The target, TRAF-interacting protein with FHA domain-containing protein A: MTSFEEAETEETVTCLHMTFYHPCQEDKMMFRCLNFCKREQVRADEMAKFGRDSNVCHYNLMDTRVSRIQFSLQFYRKLNSSEFCFEIKNMSKKTKLIVDQTELGYLNKIDLPWKCIICFGDYQILAEVQEGESVDYFETYLHLAEVPILQERCLPSLQPIPENGISSSLFPSQGKSPTETDENESC

The starting binder, an antibody Fv: VH: EVQLVQSGAEVKKPGSSVKVSCKASGGIFRDSSFSWVRQAPGQGLEWMGAIVLINGRTNYAQKFQGRVTITADESTSTAYMELSSLRSEDTAVYYCARWNLMIEEGYYWGQGTLVTVSS VL: NFMLTQPHSVSESPGKTVTISCTRSSGNEGEQELQWYQQRPGSAPTTVIYEGDFRHSGVPDRFSGSIDSSSNSASLTISGLKTEDEADYYCQSEDIDEFIAVFGGGTKLTVL

Predicted structure:
């Protein structure tokens, strides 16, 4: 018989999309060990770890300012619910972990919103959960941003230096209207 | 509380082997990295090698490559260091040190095991 | 392969402050795991500082660590010196990617 009907029995798989940004990503290549644009399957009972230590982290950030384990994600089913979510936990004493408006200290944790921005140090990660039905595993899909996800966080201190050869690292220096990015976010 | 208890002192002949144990309590054993460090009489601390239990990765200082083997037994929460082809220069106190890689706490040290190599 | 250099000995009076340096000979400056250990005569080492500036459990706050990336060095500072601080002090650095560790030669602190 055709495999067409067997395709209907496949479970949809929850996929966590993560878009990474760091202002020094071109120069420091801290993301060189990440597999962008590729769906990877992760077991639901494993804690997915992000950090500098390739011996223990599933997602390696090659940056000495990042803790050995910076944060972790645990996929789970909410109590008394059929709903799944990701619990994020800050594993670093060095930096706070910020999820949208919430600041997490060492070992503090919350459930990720279905769409949120995770920040620590100069890192920004846009996380988006695409829900599925599978209970045994989830997928990750990593993206690399070429521009800051949160413009306000990246630029507040840089008002003077544009003409000294550092301008091109921020934005077309004159595009000079930082406001142009803000205005173009027509919601 | 994290504690490391090492096996007792040993006297060995040249050419033999010694296996020192390091029993850990406190925390989750599998989350550990164990380092082995020795100190000859009147000398400083010398790194011999380490094991990461999560992935089983080991590495040894070049000086000991081929003579040292570091292992662990999760069922007994014990790490081991075996040094073969002993020489009189191997007379030292041997220490284990443990770091729980899942938390930022730093190393805890065992009490040390004196190994004396003499004819 | 890199080396960690410490002064051979330092001395200072009770109540004063001492700083013990640890300098890496080569490699990536300021991008390394750095620990400080105390060893009293006849005893096992104990961790004082880990990851550059965190105090280990139970260590008094008069012990502090710092890292100077520009000079590829680290320092252990002990204020309010007490006679019980007389010990050997070792720095240690790890390279996680190469999975190796290196100890400094040790510094004997005498409290006069």
């Amino acid at each position: 018989m055709t495999s067409f009907e067997e395709a209907e029995t496949e479970e949809t798989v929850t996929c966590l999309h993560m878009t990474f940004y760091h202002p020094c990503q071109e120069d420091k290549m801290m993301f060189r060990c990440l597999n962008f644009c590729k769906r990877e399957q992760v077991r639901a009972d494993e804690m997915a770890k992000f950090g500098r230590d390739s011996n223990v982290c599933h997602y390696n950030l090659m940056d000495t300012r990042v803790s050995r384990i910076q944060f972790s994600l645990q996929f789970y089913r909410k109590l008394n619910s059929s709903e799944f979510c990701f619990e994020i936990k800050n594993m670093s004493k060095k930096t706070k972990l910020i999820v949208d408006q919430t600041e997490l200290g060492y070992l503090n944790k919350i459930d990720l919103p279905w769409k949120c921005i995770i920040c620590f140090g100069d890192y920004q990660i846009l996380a988006e959960v695409q829900e599925g039905e599978s209970v045994d595993y989830f997928e990750t899909y990593l993206h690399l941003a070429e521009v800051p996800i949160l413009q306000e966080r990246c630029l507040p201190s840089l008002q003077p230096i544009p003409e000294n050869g550092i301008s091109s690292s921020l934005f077309p220096s004159q595009g000079k209207s930082p406001t142009e990015t803000d205005e173009n976010e027509s919601c | 509380e994290v504690q490391l208890v090492q096996s007792g002192a040993e006297v060995k002949k040249p050419g033999s082997s010694v296996k020192v144990s390091c029993k850990a309590s406190g925390g989750i054993f599998r989350d550990s990295s164990f380092s082995w460090v020795r100190q000859a009489p009147g000398q400083g601390l010398e790194w011999m090698g380490a094991i990461v239990l999560i992935n089983g990765r080991t590495n040894y200082a070049q000086k000991f490559q081929g003579r040292v083997t570091i292992t662990a037994d999760e069922s007994t929460s014990t790490a081991y260091m075996e040094l073969s082809s002993l020489r009189s220069e191997d007379t030292a106190v041997y220490y284990c040190a443990r770091w729980n890689l899942m938390i930022e706490e730093g190393y805890y040290w065992g009490q040390g095991t004196l190994v004396t190599v003499s004819s | 392969n890199f080396m960690l250099t410490q002064p051979h000995s330092v001395s200072e009076s009770p109540g004063k402050t001492v700083t013990i340096s640890c300098t890496r000979s080569s490699g990536n400056e300021g991008e390394q795991e750095l620990q400080w250990y105390q060893q009293r005569p006849g005893s096992a080492p104990t961790t004082v500082i880990y990851e550059g500036d965190f105090r280990h459990s139970g260590v008094p706050d008069r012990f502090s660590g710092s890292i100077d990336s520009s000079s590829n060095s680290a320092s252990l500072t002990i204020s309010g010196l007490k006679t019980e601080d007389e010990a050997d002090y070792y720095c240690q650095s790890e390279d996680i990617d190469e999975f190796i560790a290196v100890f400094g030669g040790g510094t004997k602190l005498t409290v006069l």

The site consists mostly of target loops. It is rich in positive charge, including Arg52, Arg68, Lys93 and Lys94, while Val56 and Ile69 offer nonpolar surface. Numbering is sequential along each chain. Binder residues are marked heavy or light, and unmarked residues belong to the target. All structures and changes in binding are computed predictions, not measurements. The starting binder is the first parent, and any mutant that improves on its parent replaces it.

## Mutant 1

In the variant with heavy Arg57 to Tyr and heavy Ile103 to Trp, the predicted hold on the target is far weaker. In the parent, heavy Arg57 hydrogen-bonds to target Asn55, and heavy Ile103 grazes Tyr106. The mutant cannot be placed reliably, so what either aromatic ring does is unknown.

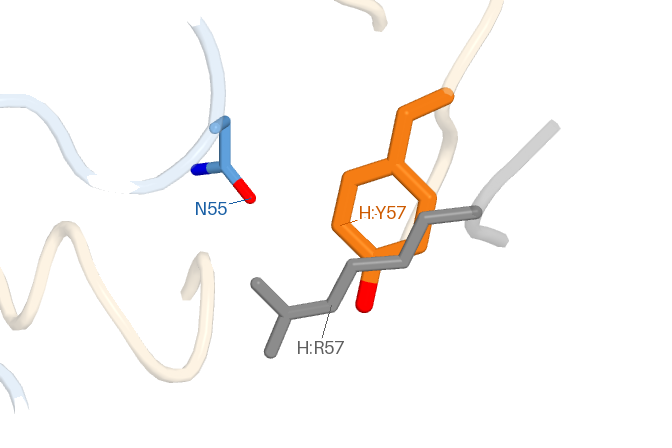
Heavy Arg57 to Tyr beside target Asn55, with the old side chain gray, the new one orange and the target blue. These views use one predicted model apiece and draw its polar contacts as dashes; the text goes by what most predictions agree on, which may be fewer bonds.

## Mutant 2

With heavy Met102 to Glu and light Glu31 to Leu, predicted affinity falls sharply. The original residues rest against Lys49 and Ile69, and against Thr64, respectively. A carboxylate may suit nonpolar Ile69 poorly, but there is no dependable mutant structure to check this.

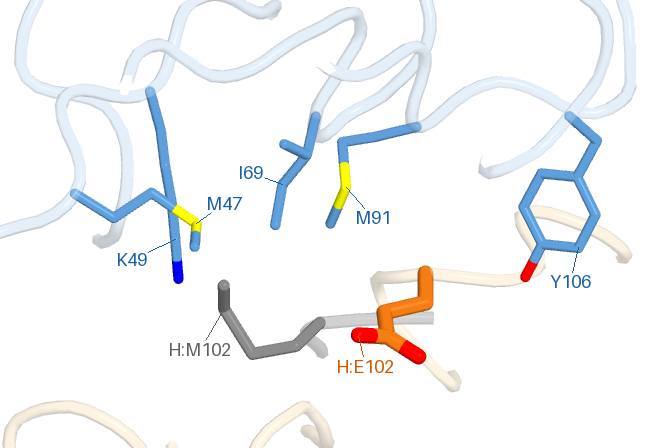
Heavy Met102 to Glu, with target Met47, Lys49 and Ile69.

## Mutant 3

Heavy Val52 to Ile and light Ile96 to Leu leave a stronger predicted binder, which becomes the parent. Heavy Ile52 still lies against target Asn55, now with an extra carbon. Light Leu96 keeps the packing against target Asp53 and Arg68 and adds a backbone hydrogen bond to Asn55. Either mutation could be refining the fit.

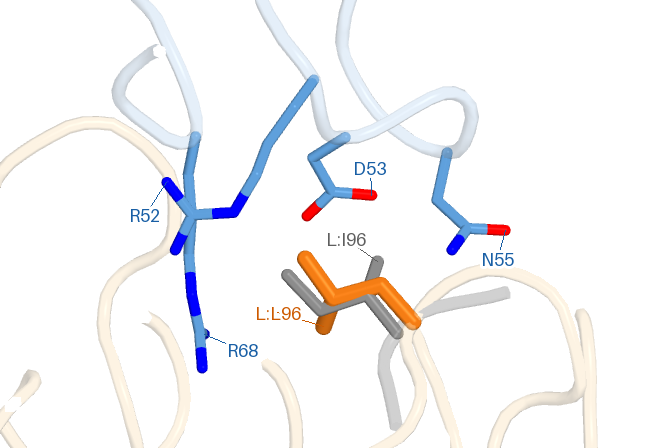
Light Ile96 to Leu, with target Asp53, Asn55 and Arg68.

## Mutant 4

Heavy Asn55 to Asp and light Leu96 back to Ile make the modelled binder much less sticky. Heavy Asn55 only brushes target Asn55, and the aspartate finds no lasting partner. Light Ile96 retains leucine's contacts, so the backbone bond does not require leucine. These contacts do not explain so large a loss.

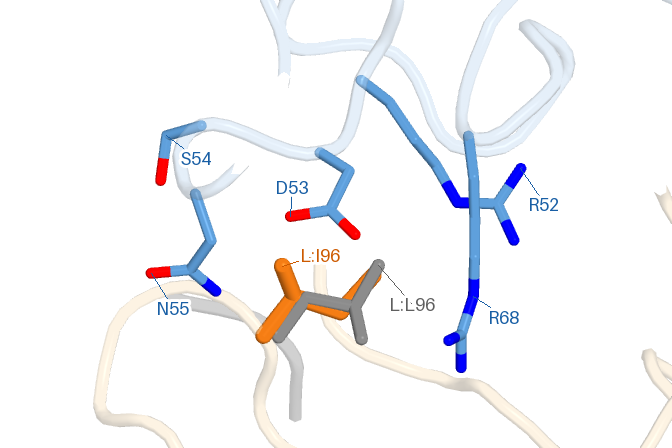
Light Leu96 to Ile, with target Asp53, Asn55 and Arg68.

## Mutant 5

Introducing light Tyr50 to Leu and light Asp97 to Ser lowers predicted affinity. The framework tyrosine hydrogen-bonds to Lys93, which leucine's side chain cannot do. Serine loses the aspartate's faint contacts with Ser54 and Met62, and the salt bridge from light Glu51 to Arg68 also disappears. Poorer pairing with a basic site is a plausible cause.

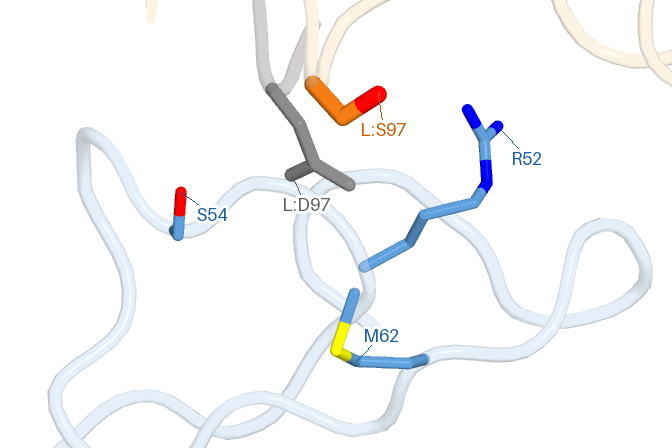
Light Asp97 to Ser, with target Arg52, Ser54 and Met62.

## Mutant 6

In the variant with light Glu33 to Gln and light Phe54 to Arg, the computed hold is far weaker. Neutral glutamine trades salt bridges with Arg52 and Arg68 for a hydrogen bond to Arg52. The new arginine lies against Lys93 and Lys94, as phenylalanine does, but brings positive charge close to Lys94. The binder shifts position, and both mutations probably worsen the charge match.

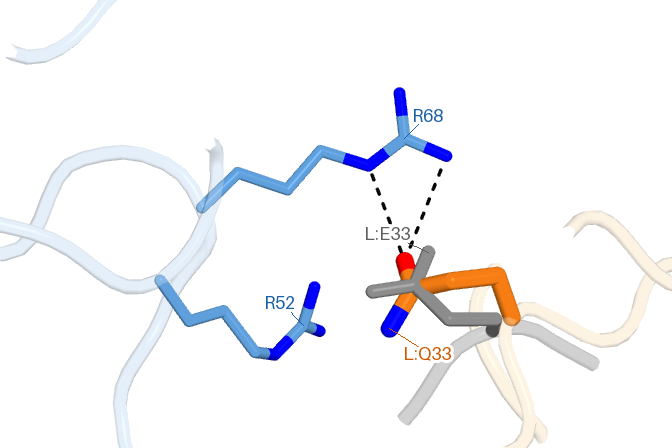
Light Glu33 to Gln, with target Arg52 and Arg68.

## Mutant 7

With heavy Asn55 to Leu and light Glu51 to Val, predicted affinity drops steeply. The asparagine hardly engages the target, whereas the glutamate forms a salt bridge with Arg68. Losing that charge may matter more, though the mutant's placement is too uncertain to tell.

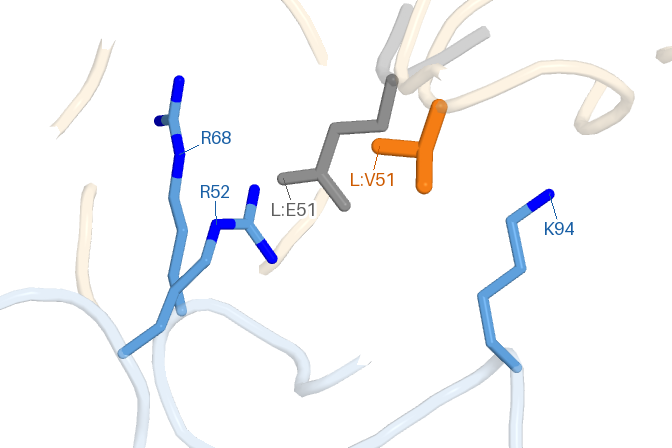
Light Glu51 to Val, with target Arg52, Arg68 and Lys94.

## Mutant 8

Heavy Ile54 to Asn and heavy Leu101 to Asp leave a weaker predicted binder. Both original side chains press against Val56. The asparagine only skims that region, while the aspartate stays against the valine. Polar groups likely give up water here with little in return.

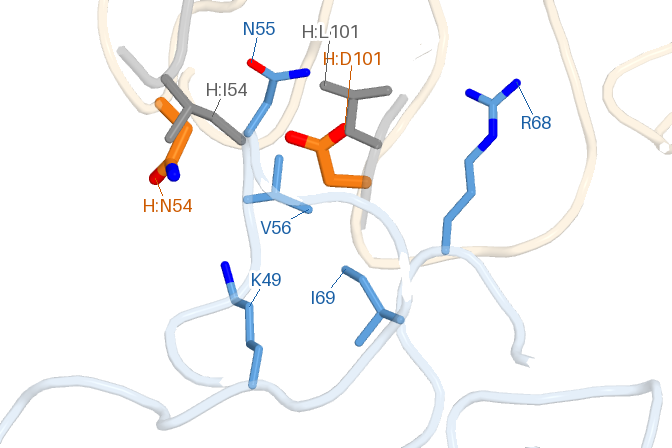
Heavy Ile54 to Asn and heavy Leu101 to Asp, with target Lys49, Asn55 and Val56.

## Mutant 9

Light Glu29 to Met and light Phe54 to Leu make the modelled binder stickier, and both are carried forward. Methionine gives up a marginal contact with Thr64, while leucine preserves the packing along Lys93 and Lys94. The gain may be indirect: light Glu31 now pairs with Lys94 and light Gln32 meets Val66 and Ser67, although light Glu33 loses its bridge to Arg68.

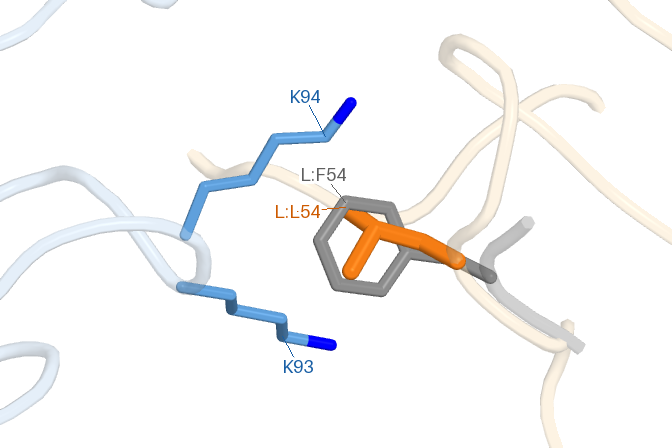
Light Phe54 to Leu, with target Lys93 and Lys94.

## Mutant 10

Introducing heavy Trp99 to Asp and heavy Glu104 to Val lowers predicted affinity. Tryptophan's broad ring lies against Arg68, which aspartate scarcely reaches despite its opposite charge. Valine contacts Arg68 and keeps a backbone bond to Lys93, but loses glutamate's hydrogen bonds to Ser67 and Tyr106 and its packing against Lys93 and Tyr106. Either mutation could be responsible.

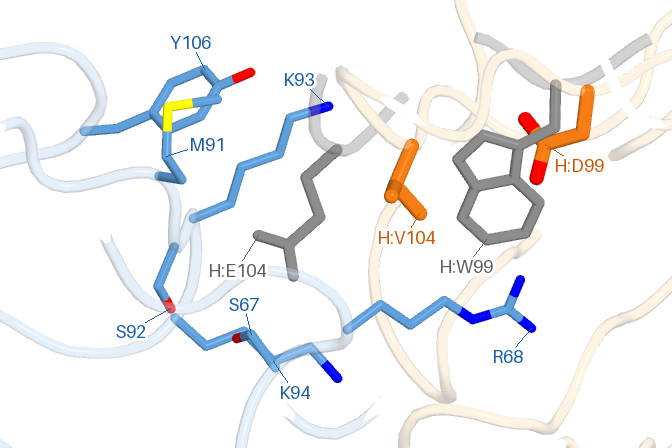
Heavy Trp99 to Asp and heavy Glu104 to Val, with target Ser67, Arg68, Lys93 and Tyr106.

## Mutant 11

In the variant with heavy Glu104 to Trp and light Glu33 to Gln, the expected hold is weaker. Tryptophan abandons Ser67, Lys93 and Tyr106 for Arg68, and heavy Trp99 loses its packing there, suggesting crowding. Glutamine also forfeits the salt bridge to Arg52.

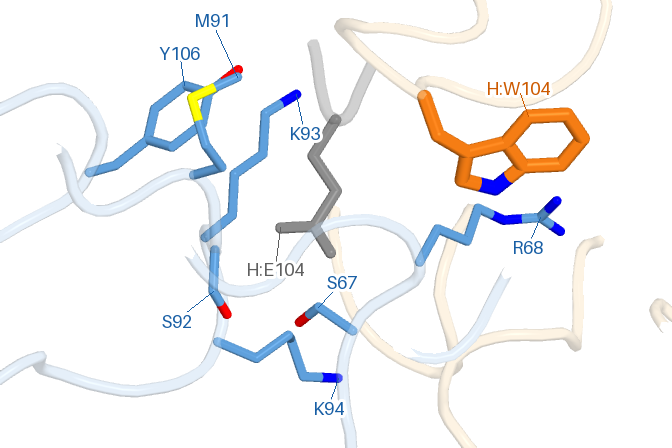
Heavy Glu104 to Trp, with target Ser67, Arg68, Lys93 and Tyr106.

## Mutant 12

With light Gln32 to Arg and light Leu96 to Ile, predicted affinity holds about steady, and the parent stays. Isoleucine reproduces leucine's contacts. Arginine adds hydrogen bonds to Ser67 and the Arg65 backbone, but loses glutamine's backbone bond to Arg68 and puts like charge near Lys94. Light Glu31 and light Glu51 lose salt bridges, so gains and losses may cancel.

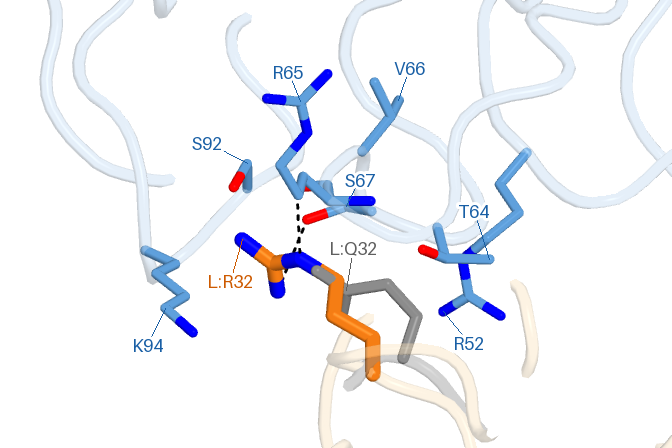
Light Gln32 to Arg, with target Arg65, Ser67 and Lys94.

## Mutant 13

Heavy Arg57 to Ser and heavy Met102 to His leave a far weaker predicted binder. Serine seems too short to keep arginine's hydrogen bond to target Asn55. Histidine meets Met47 instead of Lys49, and heavy Ile54 no longer packs against Val56. New light-chain contacts around Thr64 apparently cannot compensate.

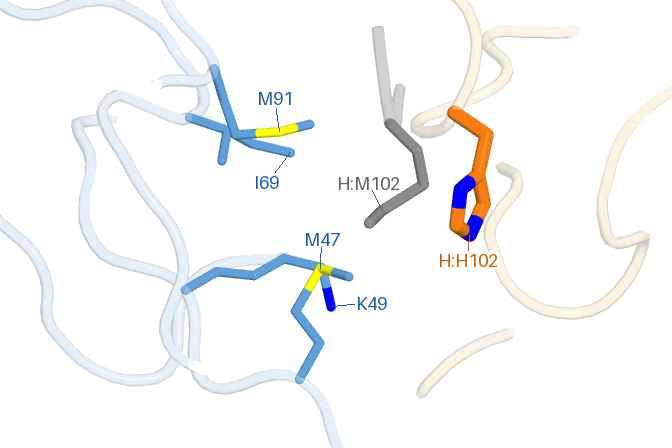
Heavy Met102 to His, with target Met47 and Lys49.

## Mutant 14

Heavy Glu104 to Ala and light Glu31 to Phe make the modelled binder stickier, and both are kept. Alanine loses the Ser67 hydrogen bond but, unlike valine or tryptophan, preserves backbone bonds and packing with both Lys93 and Tyr106. Phenylalanine exchanges the Lys94 salt bridge for packing against Arg65 and a backbone-to-backbone bond with Thr64. Light Glu33 also loses its bridge to Arg52, suggesting that close fit can outweigh charge here.

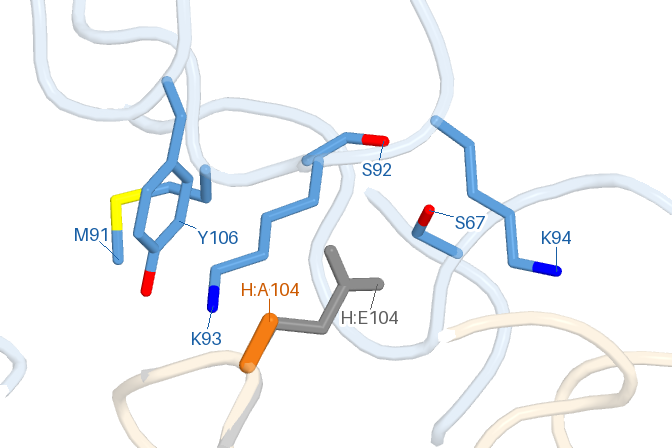
Heavy Glu104 to Ala, with target Ser67, Lys93 and Tyr106.

## What the target wants

Mutant 14 is the best design, predicted to bind far better than the start: VH: EVQLVQSGAEVKKPGSSVKVSCKASGGIFRDSSFSWVRQAPGQGLEWMGAIILINGRTNYAQKFQGRVTITADESTSTAYMELSSLRSEDTAVYYCARWNLMIAEGYYWGQGTLVTVSS VL: NFMLTQPHSVSESPGKTVTISCTRSSGNMGFQELQWYQQRPGSAPTTVIYEGDLRHSGVPDRFSGSIDSSSNSASLTISGLKTEDEADYYCQSEDLDEFIAVFGGGTKLTVL

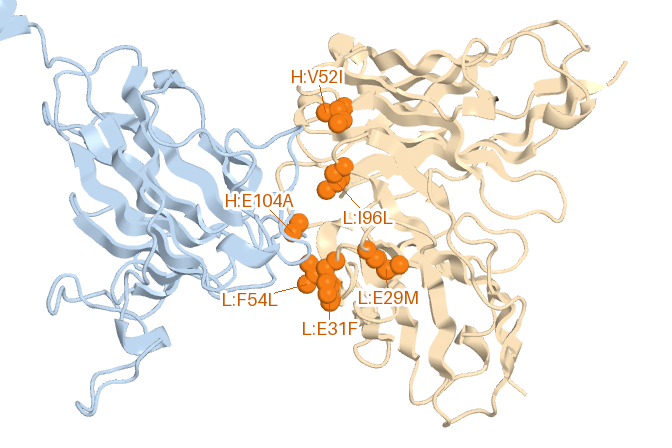
The final complex, with the target pale blue, the binder pale orange and side chains that differ from the start as orange spheres.

Because mutations come in pairs, preferences at single positions are inferences. The predictions favor acidic partners for the basic loops: in the final model, light Glu94 pairs with Arg68, light Asp97 with Arg52, and light Asp53 with Lys94. They also favor nonpolar packing, with heavy Trp99 and light Leu96 at Arg68, heavy Leu101 at Val56, heavy Met102 at Lys49, light Phe31 at Arg65, and light Leu54 along Lys93 and Lys94.

Long polar side chains at heavy Arg57, light Gln32 and light Tyr50 supply hydrogen bonds, while a small residue suffices at heavy 104, where the backbone does the bonding. The predictions argue against branched or bulky residues at heavy 104, polar replacements facing Val56, positive charge at light 54, and removing the acids at light 33 and light 51.